# Side-chain swaps at the interface of a minibinder and a STAS/SEC14 protein

The target was a STAS/SEC14 domain-containing protein from Pseudomonadota: MHGDLELTVDYDADVPCVVMIWKGYATSAAFRDGNGRVLAEITERRASKLLGDVTDFVLIGAEDQAWLNEVWIPRAMHAGLRKVALVQPTFYFNRVAIDGVAQKLDRERLQLGFSDNLDAAKDWLKG

The starting design was a helical minibinder of 93 residues: SKELRDFPRNYPKNVRAMKKLVRRLPRLKREIREARRRVREAARTGTGEEAAAARQDLRDLIQVRKDTAKAIREMIALIPKPLRKQVLKELAQ

Co-folded model of the target and the binder:
């Protein structure tokens, strides 16, 4: 294994939400596999809420952005996902990629919010 | 114009992240060269299992290099055009 990706997928029963923390470098394959793990947790928990921390980076290109919008997000919404909080990305390439995905999001069916830290993101998800 | 505001906000971090990725290419080239040596050695003196493992490691490294080169091209395309020449010059350092 030659990738540098660290992905933690967990569940916070107090919110409640699935929690994903992405660190390091992700190839396209590692990114899609990691999102498969997140979807599996959403499905198993029947989670409607997801908290993501991408501040320490996942690189995604245009093809992966399209895959998120066209494949992953519809699957996650079918599994019950309705609300996503992201800790504010500070890395430029993450910001551009996430903004691109967000611009194409059906905001009537999936809420997306940005917060400065995990605690603020959890508070926003509870509201 | 949003990109022109956002890229400079964390300029040193953006450049460091790009440098880290770019510097992986020559390291991967060296690792692939060494992996090719291990394939040859395992073919001469190893078990069938060792030879198969060496070949798989080489294939994996080649794929990582391809993915890394693709990621670099995509990051360069995301640099705002007015800043691209400047950033590329810094990456060469």
């Amino acid at each position: 294994m030659h990738g540098d990706l660290e992905l933690t997928v967990d569940y916070d029963a107090d919110v409640p939400c699935v929690v994903m923390i992405w660190k390091g470098y992700a190839t396209s394959a590692a990114f899609r596999d990691g999102n498969g793990r997140v979807l599996a947790e959403i499905t198993e928990r029947r989670a409607s809420k997801l908290l993501g921390d991408v501040t320490d980076f996942v690189l995604i290109g245009a093809e992966d952005q399209a895959w998120l919008n066209e494949v992953w997000i519809p699957r996650a919404m079918h599994a019950g996902l309705r609300k996503v909080a992201l800790v504010q990305p500070t890395f430029y390439f993450n910001r551009v990629a996430i903004d691109g995905v967000a611009q194409k999001l059906d905001r009537e069916r999936l809420q997306l919010g940005f917060s400065d830290n995990l605690d603020a993101a959890k508070d926003w998800l509870k509201g | 114009s949003k990109e022109l505001r956002d890229f400079p906000r964390n300029y040193p971090k953006n450049v460091r992240a790009m440098k880290k990725l770019v510097r992986r290419l020559p390291r991967l080239k060296r690792e692939i060269r060494e992996a090719r040596r291990r394939v040859r050695e395992a073919a001469r003196t190893g078990t069938g299992e060792e030879a198969a493992a060496a070949r798989q490691d080489l294939r994996d490294l080649i794929q990582v290099r391809k993915d890394t080169a693709k990621a670099i091209r995509e990051m360069i395309a995301l640099i705002p055009k007015p800043l691209r020449k400047q950033v590329l010059k810094e990456l060469a350092q």

The site centred on target Phe91, Tyr92 and Phe93, together with target Tyr25, Val58 and Leu59. Its charged residues included target Asp4, Asp56, Glu63, Arg95 and Asp99. All structures and effects on binding were computed, so they are plausible estimates rather than measurements. Each candidate introduced swaps into the best binder so far, termed the baseline. Residues below belong to the binder unless assigned to the target.

## The helical face and its edges

The first candidate combined p.Pro8Ser, p.Arg33Ala and p.Val64Ile. Of the old residues, only Val64 in helix 3 had a steady partner, target His2. Adding these swaps was predicted to tighten binding, and they entered the baseline. Ile64 reached target Thr27 as well as His2. Its extra carbon may have improved packing, although the other swaps could also have contributed.

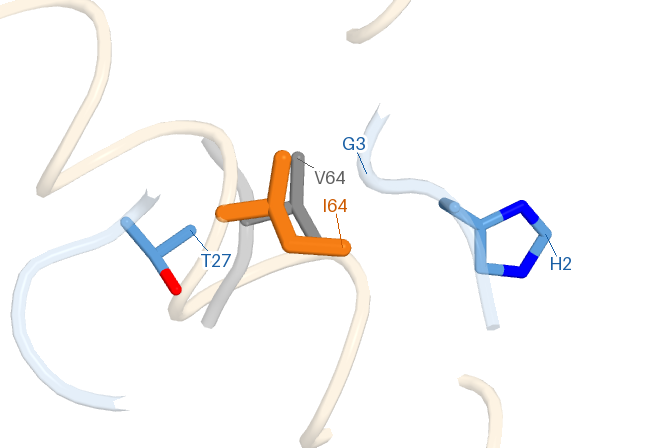
The swap p.Val64Ile near target His2, Gly3 and Thr27, with the old side chain gray, the new one orange and target residues blue. In every panel, a dashed line is a polar contact in that particular model; the description keeps to bonds found in a majority of the models.

In helix 3, p.Asp67Gly, p.Thr68Ala and p.Leu78Met replaced residues that respectively rested on target Thr27, grazed target Tyr25, and engaged target Tyr92, Phe93 and Val96. The predicted consequence for complex formation was a loss. Met78 added target Leu59, but Gly67 left target Thr27, and Leu61 and Ile64 left target His2. Glycine may also have loosened the helix.

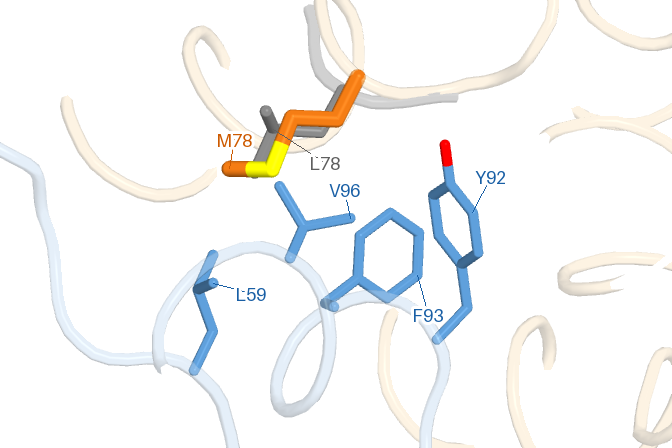
The swap p.Leu78Met near target Leu59, Tyr92, Phe93 and Val96.

The next candidate carried p.Asn14Leu, p.Asp67Glu and p.Lys70Arg. Asn14 in helix 2 had hydrogen-bonded to the backbone of target Tyr92, while Asp67 met target Thr27 and Lys70 paired with target Glu63. If tested, it would be expected to fall far behind the baseline. No reliable binding arrangement emerged. Leucine's side chain cannot form hydrogen bonds, which offered one possible cause.

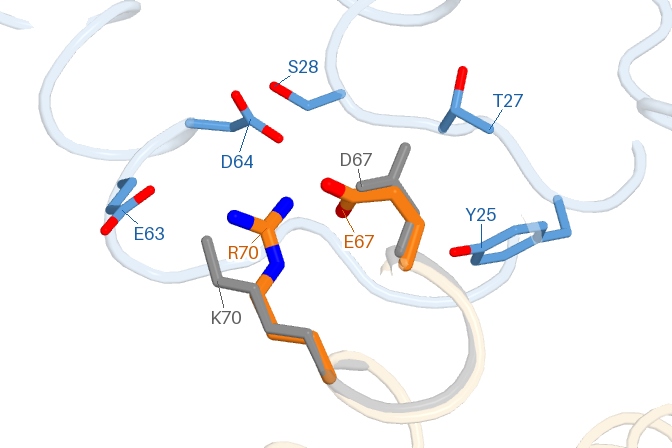
The swaps p.Asp67Glu and p.Lys70Arg, laid onto the baseline pose near target Thr27 and Glu63.

The swaps p.Glu3Asp, p.Asp57Glu and p.Ile79Thr lay in helix 1, helix 3 and the following loop. Glu3 and Ile79 had only brushed target Tyr92 and Phe93, respectively, and Asp57 had hydrogen-bonded to target His2. So modified, the binder was predicted to bind far more readily and became the baseline. The shorter Asp3 settled against target Tyr92, Glu57 had no steady partner, and Thr79 remained marginal. Elsewhere, Lys20 gained a salt bridge to target Asp4. These modest changes did not fully explain so large a gain.

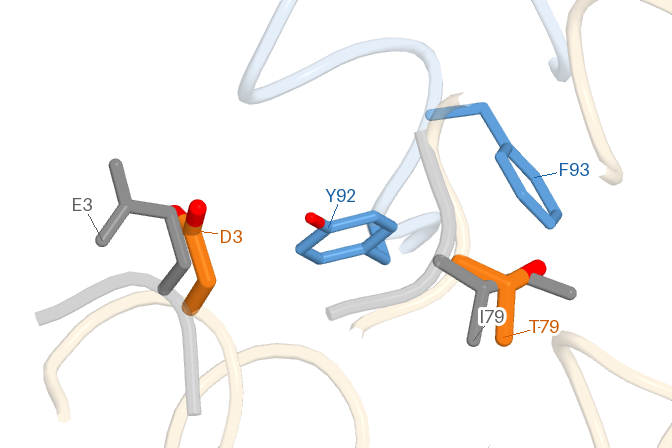
The swaps p.Glu3Asp and p.Ile79Thr near target Tyr92 and Phe93.

## Around target Phe91 and Tyr25

Another candidate joined p.Asn14Ala, p.Leu21Phe and p.Ile64Thr. Asn14 had bonded to the target backbone, Leu21 had lain against target Tyr25, and Ile64 against target His2 and Thr27. These swaps were predicted to weaken binding greatly. Phe21 kept its partner and Ala14 met target Phe93, but Thr64 disengaged, and the hydrogen bonds from positions 10 and 14 disappeared. Loss of the Asn14 amide was a likely contributor.

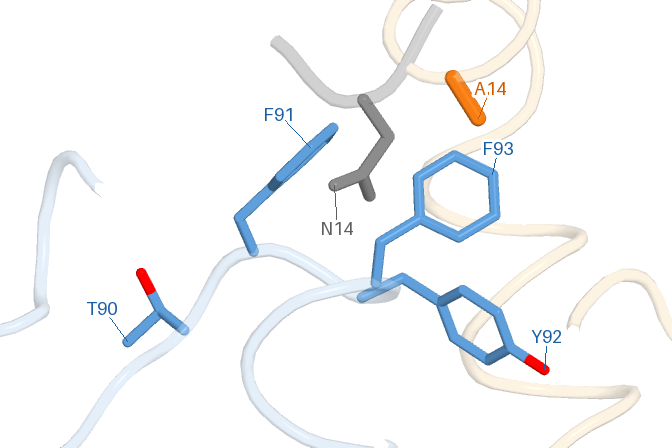
The swap p.Asn14Ala near target Thr90, Phe91, Tyr92 and Phe93.

The swaps p.Asn10Asp, p.Ala17Gln and p.Ala71Leu altered a loop residue bonded to the backbone of target Thr90, a helix 2 alanine against target Val58 and Phe91, and a helix 3 alanine against target Tyr25. The computed effect on complex formation was unfavorable. Leu71 added target Leu59 and Ile60, but Asp10 lost the bond and Gln17 lost target Val58. Glutamine may have been too large for the space alanine occupied.

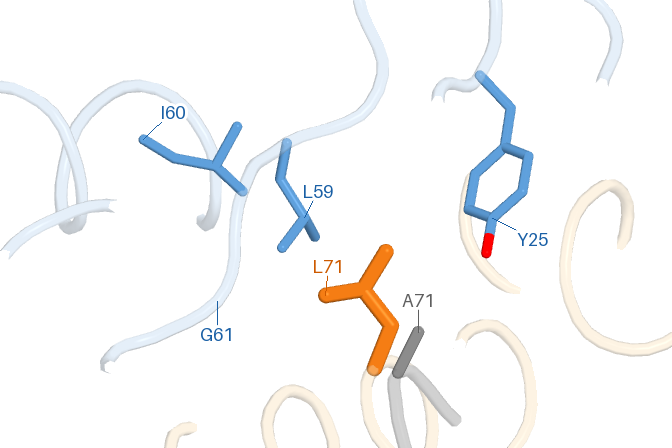
The swap p.Ala71Leu near target Tyr25, Leu59, Ile60 and Gly61.

A related candidate combined p.Asp3Glu, p.Asn10Asp and p.Ala71Leu, at positions touching target Tyr92, Thr90 and Tyr25, respectively. In a test, it would be expected to finish about level with the baseline, which was retained. Glu3 only grazed its partner, Asp10 had none, and Leu71 moved to target Leu59. The Asn10 bond thus appeared dispensable, pointing to Gln17 as the preceding candidate's likely liability.

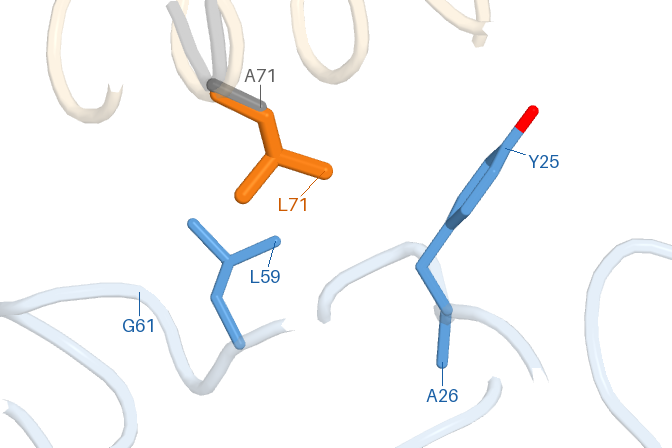
The swap p.Ala71Leu near target Tyr25, Ala26, Leu59 and Gly61.

Next came p.Asp3Glu, p.Lys13Arg and p.Asn14Leu. Asp3 and Asn14 had contacted target Tyr92, and Lys13 in helix 2 had engaged target Asp56, Thr90 and Phe91. This binder was predicted to bind far less readily. It could not be placed confidently on the target, and suspicion again fell on removal of the Asn14 amide.

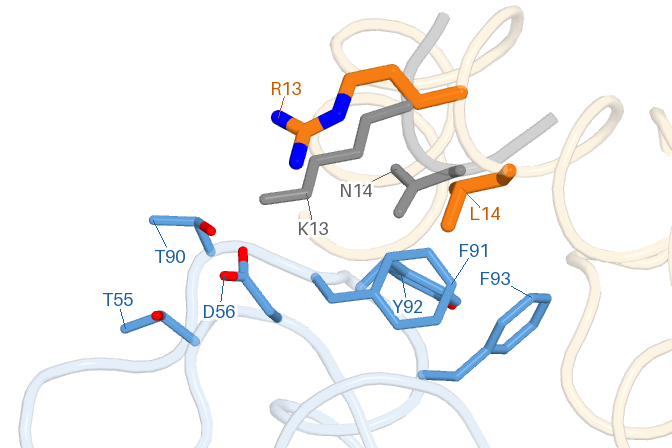
The swaps p.Lys13Arg and p.Asn14Leu near target Asp56, Thr90, Phe91 and Tyr92.

Within helix 2, p.Ala17Lys, p.Leu21Phe and p.Glu31Asp changed the alanine facing target Val58 and Phe91, the leucine on target Tyr25, and a glutamate hydrogen-bonded to target His2. Adding them was expected to weaken binding. Lys17 formed a salt bridge with target Asp56 and Phe21 added target Val58, but Asp31 lost its bond and Lys13 left target Phe91. Bulk at position 17 may have cost more than the new charge pair supplied.

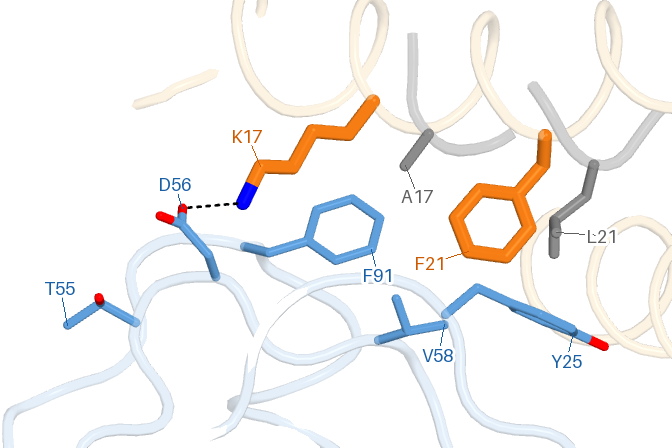
The swaps p.Ala17Lys and p.Leu21Phe near target Tyr25, Asp56, Val58 and Phe91.

## The charged rim

The swaps p.Lys20Glu, p.Glu57Lys and p.Asp67Asn all altered charge. Lys20 had paired with target Asp4, Glu57 had no steady contact, and Asp67 had skimmed target Tyr25, Thr27 and Ser28. The modelled consequence was a large loss in complex formation, with no dependable pose. Glu20 might have repelled target Asp4, but its effect was not isolated.

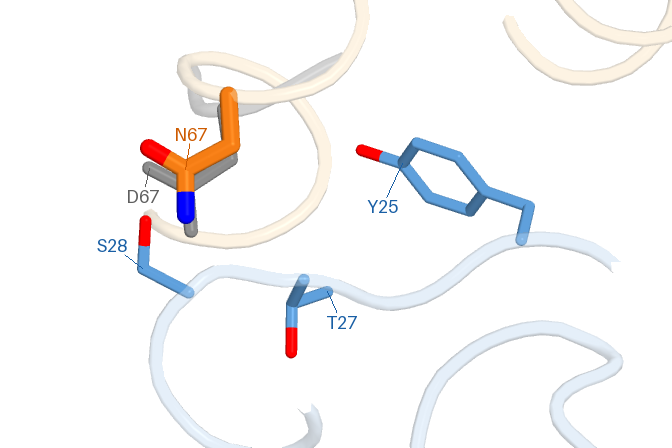
The swap p.Asp67Asn near target Tyr25, Thr27 and Ser28.

The combination of p.Asp3Glu, p.Lys13Arg and p.Ala71Leu revisited residues contacting target Tyr92, Asp56 and Tyr25, respectively. If tested, it would be expected to roughly match the baseline, and it was not carried forward. Glu3 made only slight contact and Leu71 shifted to target Leu59. Arg13 preserved lysine's contacts with target Asp56, Thr90 and Phe91, presumably because both side chains are long and positive. This tolerance further implicated Leu14 in the earlier loss with Glu3 and Arg13.

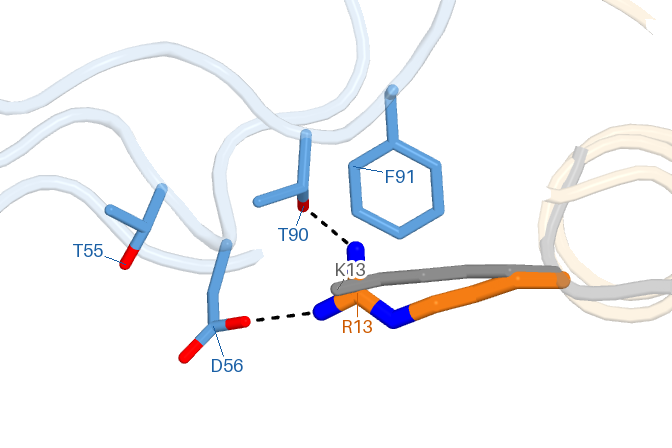
The swap p.Lys13Arg near target Thr55, Asp56, Thr90 and Phe91.

Another candidate carried p.Asp3Glu, p.Phe7Trp and p.Lys70Glu. In helix 1, Asp3 had touched target Tyr92 and Phe7 had lain against target Tyr92 and Phe93, while Lys70 in helix 3 had paired with target Glu63. The binder was predicted to engage far less readily, and its placement was uncertain. Tryptophan may have crowded the aromatic patch, Glu70 may have repelled target Glu63, or both.

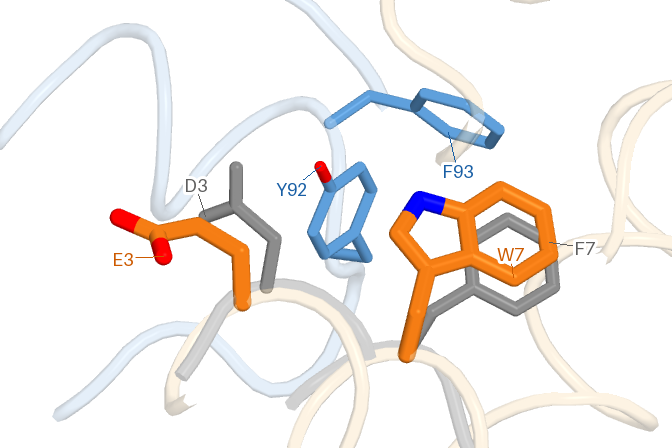
The swaps p.Phe7Trp and p.Asp3Glu, laid onto the baseline pose near target Tyr92 and Phe93.

## Helix 3 and its neighbors

The swaps p.Glu57Lys, p.Asp67Asn and p.Ala71Leu replaced an unpartnered glutamate, an aspartate skimming target Tyr25, Thr27 and Ser28, and the alanine on target Tyr25. Together they were predicted to make binding much weaker. Lys57 remained unpartnered, Asn67 grazed target Ser28, and Leu71 met target Tyr25 and Leu59. The contacts explained little. Since Leu71 had been tolerated, the two charge changes were the likelier cause.

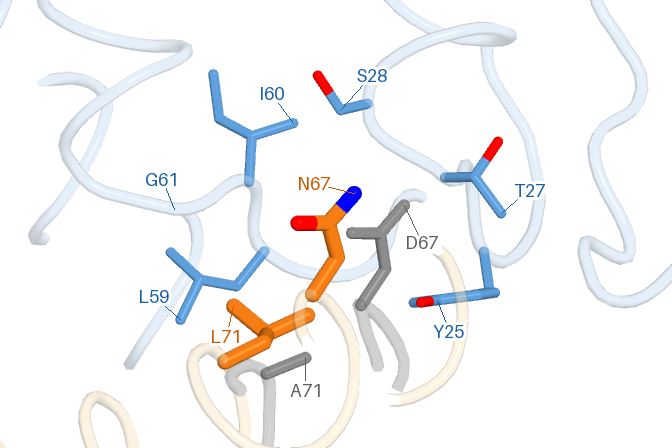
The swaps p.Ala71Leu and p.Asp67Asn near target Tyr25, Thr27, Ser28 and Leu59.

The next set comprised p.Asn10Asp, p.Ile64Asp and p.Leu78Ile. Asn10 had bonded to target Thr90, Ile64 had touched target His2 and Thr27, and Leu78 had engaged target Tyr92 and Phe93. The predicted effect on complex formation was negligible, and the baseline stood. Asp10 disengaged and Asp64 kept only target Thr27, while Ile78 retained the backbone hydrogen bond and added packing against target Tyr92 and Val96. Gains and losses may have cancelled.

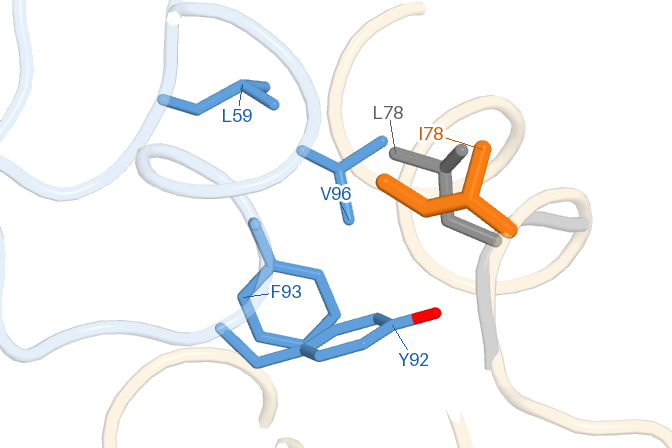
The swap p.Leu78Ile near target Leu59, Tyr92, Phe93 and Val96.

The swaps p.Asn14Ala, p.Ala17Gly and p.Ile64Phe changed the residues facing target Tyr92, target Val58 and Phe91, and target His2 and Thr27, respectively. In a test, this candidate would be expected to trail far behind the baseline. Phe64 spread over target Gly3, Tyr25 and Thr27, but Ala14 and Gly17 scarcely reached the target. Extra packing at the edge apparently could not replace the central contacts.

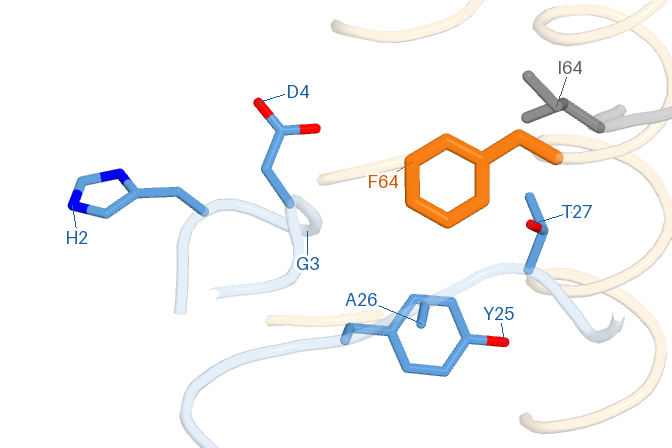
The swap p.Ile64Phe near target His2, Gly3, Tyr25 and Thr27.

A further candidate joined p.Ala17Ile, p.Ile64Ala and p.Leu78Met, at positions whose partners included target Val58, Thr27 and Tyr92, respectively. It was predicted to bind less readily. Each of those contacts disappeared, although Ile17 kept target Phe91, Ala64 kept target His2, and Met78 lay against target Phe93 and Val96. A poor fit at position 17 was again plausible, though not isolated.

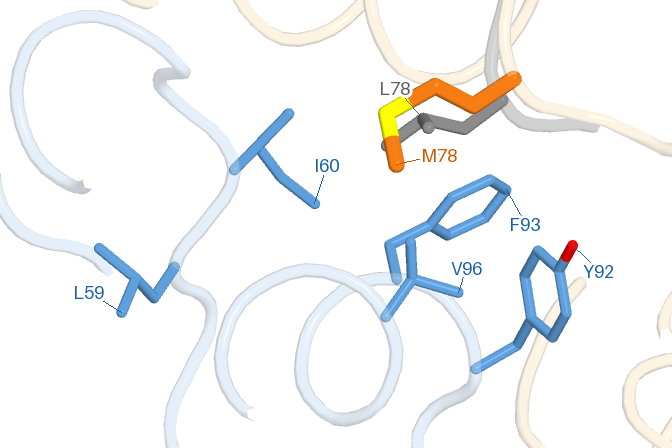
The swap p.Leu78Met near target Leu59, Tyr92, Phe93 and Val96.

The swaps p.Glu31Lys, p.Glu57Trp and p.Ala71Pro replaced the glutamate bonded to target His2, the unpartnered glutamate, and the alanine on target Tyr25. Adding them was predicted to weaken binding greatly. Neither Lys31 nor Trp57 held a steady contact. Pro71 still met target Tyr25, but proline lacks a backbone amide hydrogen and may have distorted helix 3.

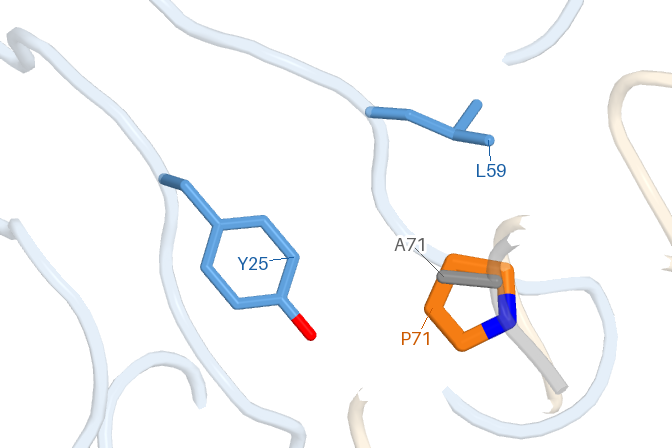
The swap p.Ala71Pro near target Tyr25 and Leu59.

## The interface as a whole

The best design was the fourth candidate, which carried p.Glu3Asp, p.Pro8Ser, p.Arg33Ala, p.Asp57Glu, p.Val64Ile and p.Ile79Thr. Its interface was modelled with confidence, and it was predicted to bind far better than the starting design.

Its sequence was: SKDLRDFSRNYPKNVRAMKKLVRRLPRLKREIAEARRRVREAARTGTGEEAAAARQELRDLIQIRKDTAKAIREMIALTPKPLRKQVLKELAQ

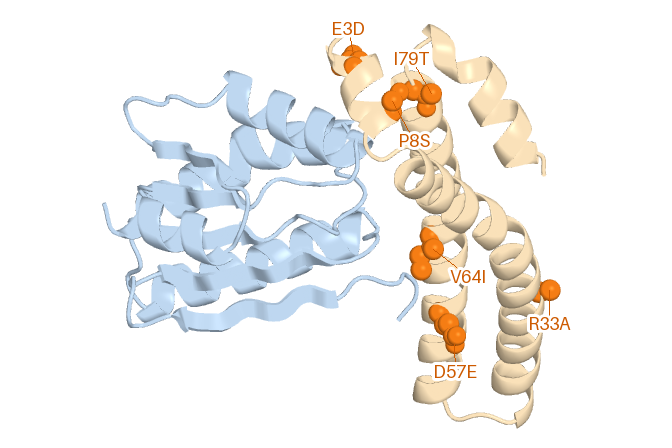
The final complex, with the target pale blue, the binder pale orange and side chains that differ from the start shown as orange spheres.

The predictions favored a hydrophobic face with a polar anchor. Phe7, Met18, Met75 and Leu78 surrounded target Phe93, while Leu21 and Ala71 covered target Tyr25. Asn14 bonded to the backbone of target Tyr92, and the small Ala17 fitted against target Val58 and Phe91. Every candidate that replaced Asn14 or Ala17 fared worse, although always alongside other swaps.

At the rim, the favored design placed positive side chains at positions 2, 13, 20 and 70, opposite target Asp99, Asp56, Asp4 and Glu63, and kept positions 31, 57 and 67 acidic. Asp10, Arg13, Asp64, Leu71 and Ile78 were tolerated in some combinations. The predictions disfavored combinations that reversed rim charges, enlarged Phe7, put methionine at position 78, or introduced glycine or proline into the contacting helices.